# A nanobody against a bacterial HEPN domain

A tryptophan, flanked by a leucine and lying one helical turn from a glutamate, marked the binding site near the C-terminus of this bacterial HEPN domain-containing protein.

Target sequence: MQAEDIINYWRDSSDKDYLTMMNLFKSKDYHWSLFLGHLVIEKLLKALFVKNVAEENVPRTHNLLLLANKAGLSTDNTREDLLDLITTFNISTRYPDYQQTFYKKCTDTYTEERITEIKELRLWLISILESN

Starting nanobody: EVQLVESGGGLVQPGGSLTLSCAASGSNATFDIMAWYRQAPGKKRELVAGILVTGFTFYMDSVKGRFTISRDNAKNSVYLQMNSLRAEDTAVYYCAAVLVTDDGPDKFYWGQGTLVTVSS

However plausible they seem, all structures and binding effects here were computed, not measured. Each mutant was built on and compared with the template, meaning the best design so far. Numbering ran sequentially along each chain, without an antibody scheme.

## CDR2 beside the target's Glu120 and Leu123

The first mutant, L52Y, was predicted to destabilize the complex severely. The binder's Leu52 had rested against the target's Glu120 and Leu123. The tyrosine version could not be placed reliably, so no new contacts were available to explain the loss.

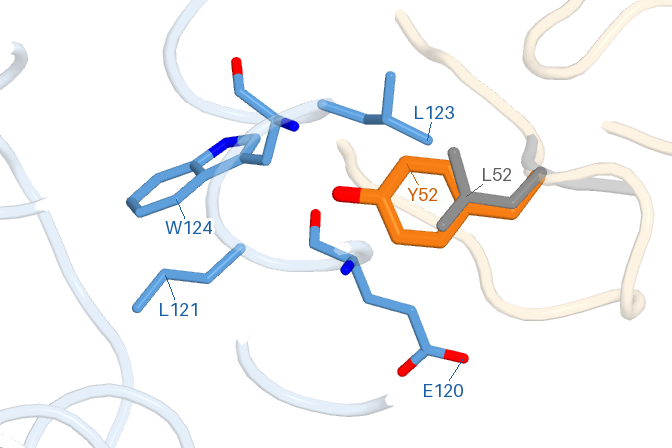
L52Y laid onto the template's pose near target Glu120, Leu123 and Trp124, with the old side chain gray, the new one orange and target residues blue. The close-ups each come from a single predicted structure, whose polar contacts are dashed; the text follows the consensus of the predictions, so the two can differ.

With L52F, the prediction was again a large destabilization. This mutant also lacked a dependable pose. Since phenylalanine is tyrosine without the hydroxyl, the rigid ring itself probably fitted poorly among the neighbours it had in this template.

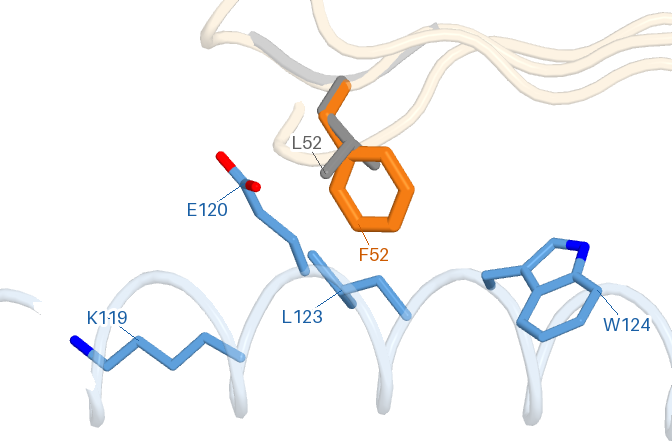
L52F overlaid on the template's pose, with target Glu120, Leu123 and Trp124.

The pair L52A/F56Y was predicted to destabilize the complex, though less drastically. It removed most of the leucine side chain and added a hydroxyl to the binder's Phe56, which had lain against target Glu120. The resulting geometry was uncertain, and neither replacement could be blamed alone.

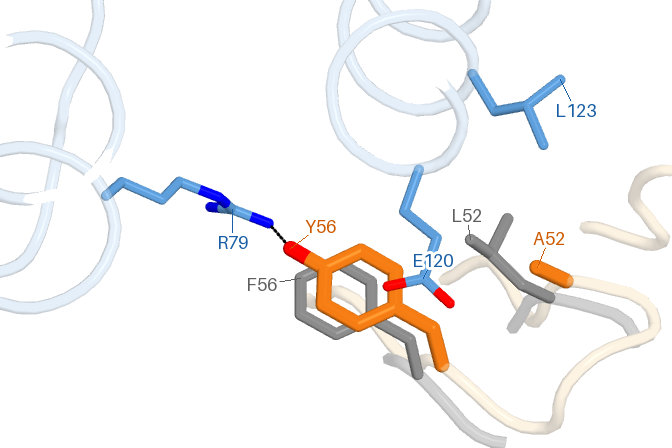
L52A/F56Y near target Arg79, Glu120 and Leu123.

## CDR3 and CDR2 around the target's Leu123

V100I, in CDR3, carried a heavy predicted cost to the stability of the complex. The binder's Val100 had only grazed the target's Tyr18, Arg122 and Leu123. Those light contacts did not explain why one extra carbon mattered so much, and the mutant gave no trustworthy pose.

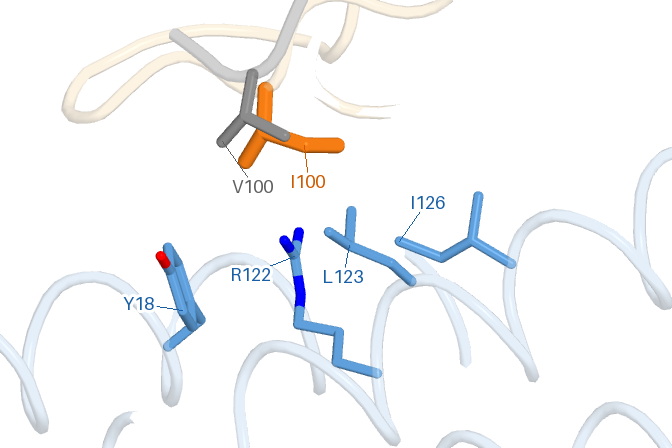
V100I among target Tyr18, Arg122 and Leu123.

L52V was predicted to stabilize the complex, and this mutant became the template. The binder's Val52 kept the hydrophobic contact with target Leu123 but no longer leaned on Glu120. Withdrawing a purely nonpolar group from beside that carboxylate may have helped.

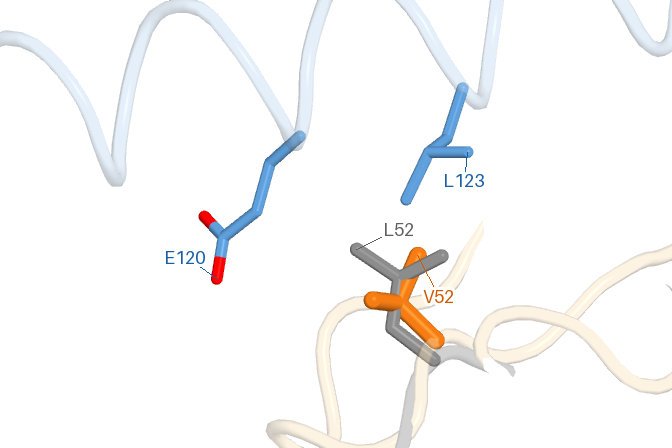
L52V beside target Glu120 and Leu123.

## CDR1 and CDR2 along the target helix

F56N was expected to destabilize the complex greatly. It exchanged the binder's ring against target Glu120 for a small amide. Asparagine can donate a hydrogen bond to glutamate, but the modelled placement was too doubtful to show one.

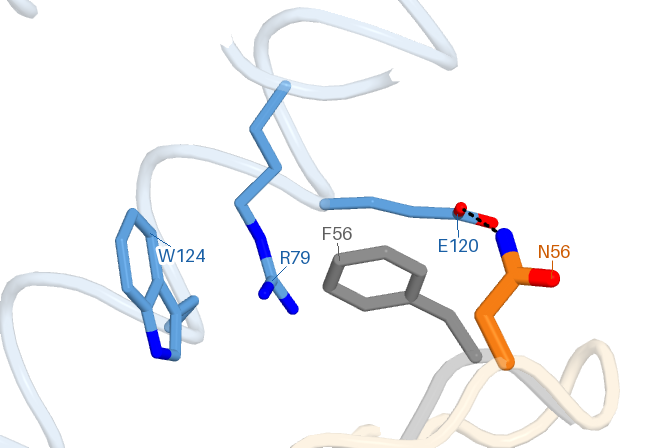
F56N with target Arg79, Glu120 and Trp124.

For F56V/F58Y, a large destabilization was also predicted. The binder's Phe56 had met target Glu120, while its Phe58 had packed against target Trp124 and Ser127. Losing one ring or making the other more polar could have been responsible, but the new contacts remained unresolved.

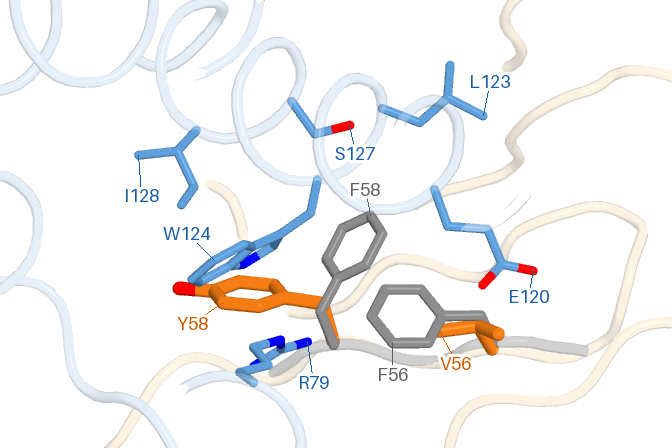
F56V/F58Y superimposed on the template's pose, near target Glu120, Trp124 and Ser127.

Together, I33W/T54N were predicted to destabilize the complex sharply. In the binder, Ile33 of CDR1 had touched target Leu123, and Thr54 had hydrogen-bonded to target Glu120. No credible pose emerged, leaving crowding by tryptophan and loss of the hydrogen bond as possible causes.

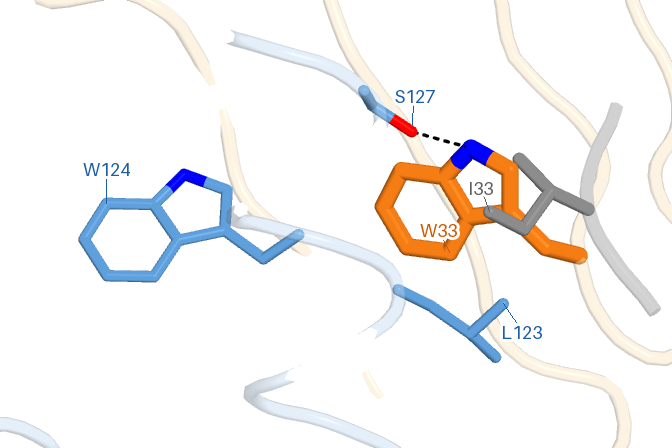
I33W near target Leu123, Trp124 and Ser127.

F58W left the complex far less stable in the prediction. The binder's Phe58 had sat against target Trp124 and Ser127, whereas the larger indole had no reliable placement. This hinted that the spot suited a plain phenyl ring.

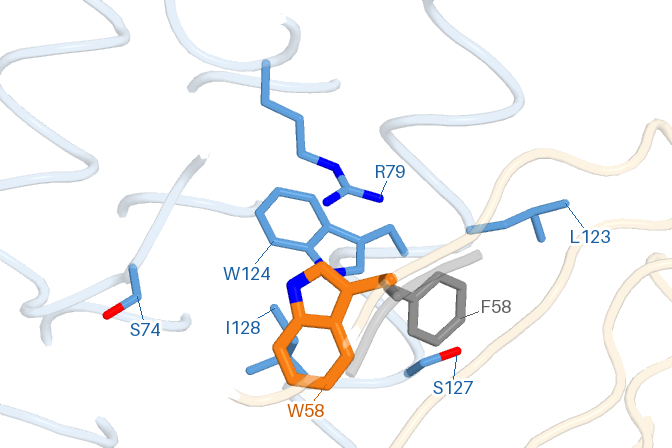
F58W with target Trp124, Ser127 and Ile128.

The pair I33L/V52Y was predicted to stabilize the complex greatly, and both replacements entered the template. The binder's Leu33 retained the contact with target Leu123, while its Tyr52 packed against target Glu120 and Leu123 and hydrogen-bonded to the Glu120 backbone. Elsewhere, the binder's Tyr37 and Val100 gained packing against target Ser127 and Leu123, respectively. Its Phe56 eased away from target Glu120, and its Phe58 from target Ser127.

This mutant differed from the earlier L52Y mutant only in having leucine at position 33, yet their outcomes were opposite. Leucine branches farther from the backbone than isoleucine, which may have let the tyrosine settle against the helix. A residue rejected in one setting could thus serve well in another.

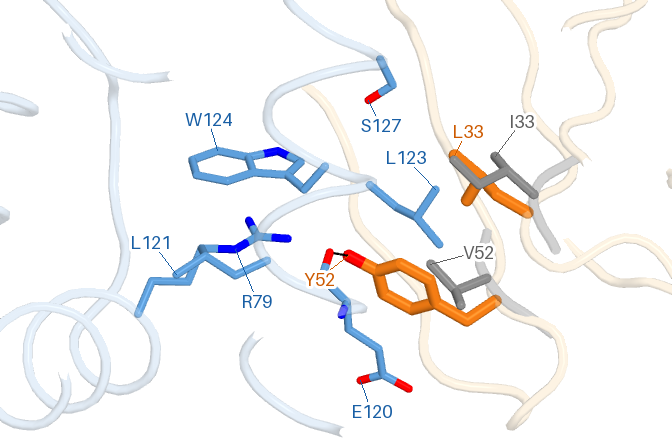
I33L/V52Y beside target Glu120, Leu123 and Ser127.

## CDR3 near the target's Asp15 and Arg122

D106A was predicted to stabilize the complex and was carried forward. The binder's Asp106 had formed a salt bridge with target Arg122, but had also sat near the like charge of target Asp15. Alanine gave up both interactions and packed against target Ile126. The backbone of the binder's Gly104 now hydrogen-bonded to Arg122, and its Pro105 met Asp15. Relief of repulsion, along with these new contacts, apparently outweighed the lost salt bridge.

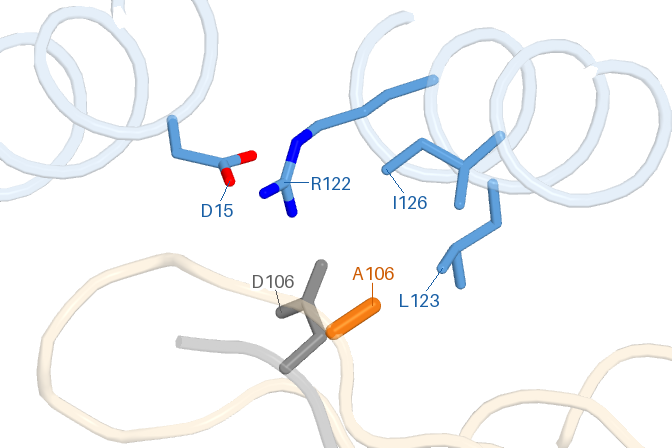
D106A among target Asp15, Arg122 and Ile126.

With F56N/P105V, the computed complex gained stability, giving a new template. The binder's Phe56 had by then only brushed target Glu120, whereas Asn56 packed against it and formed a hydrogen bond. In CDR3, Val105 traded proline's packing on target Asp15 for faint contact with Asp15 and Arg122. The hydrogen bond was an appealing explanation, but the replacements were not separated here, and F56N alone had fared badly in an earlier template.

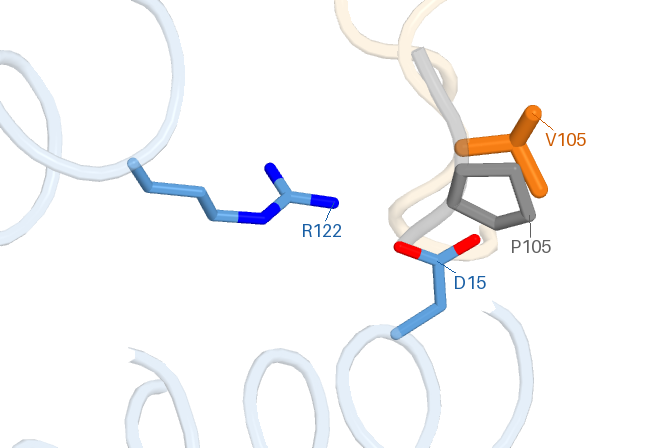
P105V near target Asp15 and Arg122.

D103M left the predicted stability essentially unchanged, so the template kept aspartate. Both side chains merely skimmed target Leu19, suggesting that this CDR3 position contributed little.

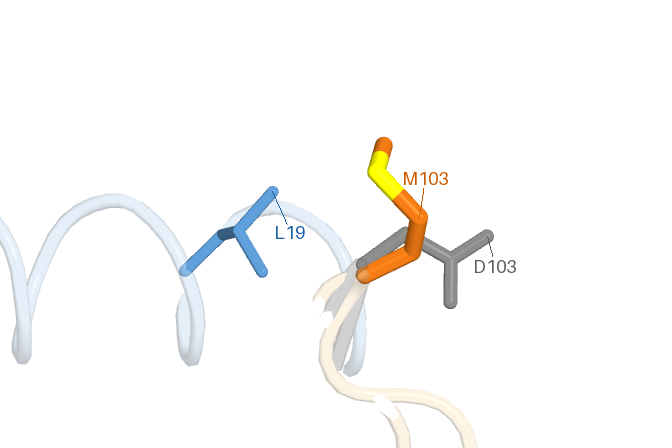
D103M beside target Leu19.

## Binder positions 52, 32 and 33

Y52K was predicted to destabilize the complex strongly. Lysine still packed against target Glu120 and made a salt bridge with it, but lost tyrosine's hydrogen bond to the backbone. Although the binder's Phe58 regained target Ser127, its Leu33 and Val100 both lost their packing on target Leu123. The charge pair seemingly could not repay those losses.

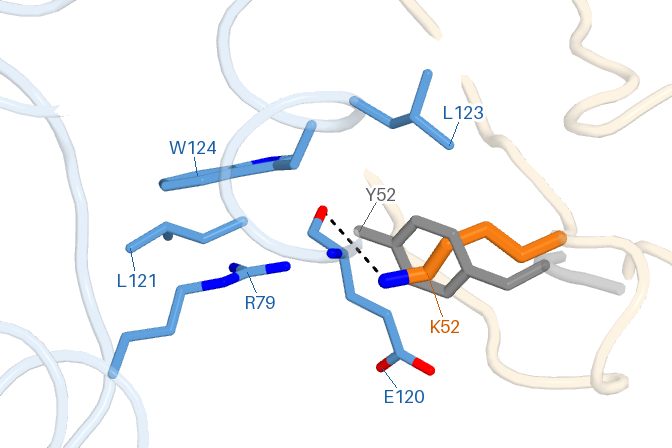
Y52K with target Glu120, Leu123 and Trp124.

For D32Y/L33F, the prediction was a much less stable complex, and neither replacement was kept. Binder position 32 scarcely reached target Leu123 before or after. Phe33 lay against target Ser127 instead of Leu123, and the binder's Val100 lost its hold on Leu123 too. Disrupted packing around that leucine was a likely cause, though neither replacement was tested alone.

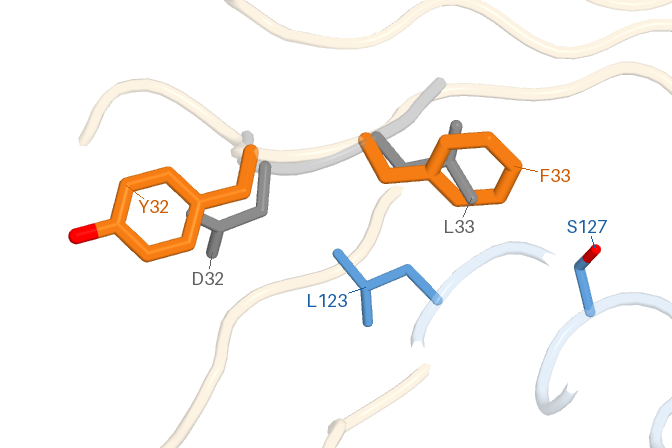
D32Y/L33F near target Leu123 and Ser127.

## The whole interface

The best design carried I33L/L52Y/F56N/P105V/D106A relative to the start. It was predicted to form a far more stable complex, with a confidently modelled interface.

Final nanobody: EVQLVESGGGLVQPGGSLTLSCAASGSNATFDLMAWYRQAPGKKRELVAGIYVTGNTFYMDSVKGRFTISRDNAKNSVYLQMNSLRAEDTAVYYCAAVLVTDDGVAKFYWGQGTLVTVSS

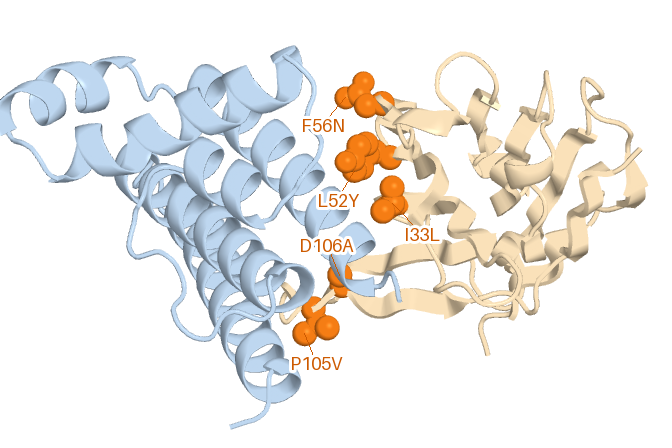
The final complex, with the target pale blue, the binder pale orange and side chains that differ from the start as orange spheres.

The predictions favored a binder that covered target Leu123 with moderately sized aliphatic side chains, Leu33 and Val100. Around target Glu120 they favored neutral hydrogen-bond donors: Tyr52 when accompanied by Leu33, Thr54, and Asn56 in the later setting that included Val105. The binder's Phe58 supplied a phenyl ring for target Trp124, and its small, uncharged Ala106 joined Phe108 against target Ile126. The framework's Tyr37, Lys44, Arg45, Leu47 and Asp61 also made contacts but were never varied.

The predictions argued against negative charge near target Asp15, lysine at binder position 52, and a ring there while Ile33 remained. Mutants with larger side chains at 58 or 100, or aromatic ones at 33, also fared poorly, though several carried a second replacement. Overall, preserved hydrophobic packing and well-placed hydrogen bonds appeared to matter more for predicted stability than salt bridges did.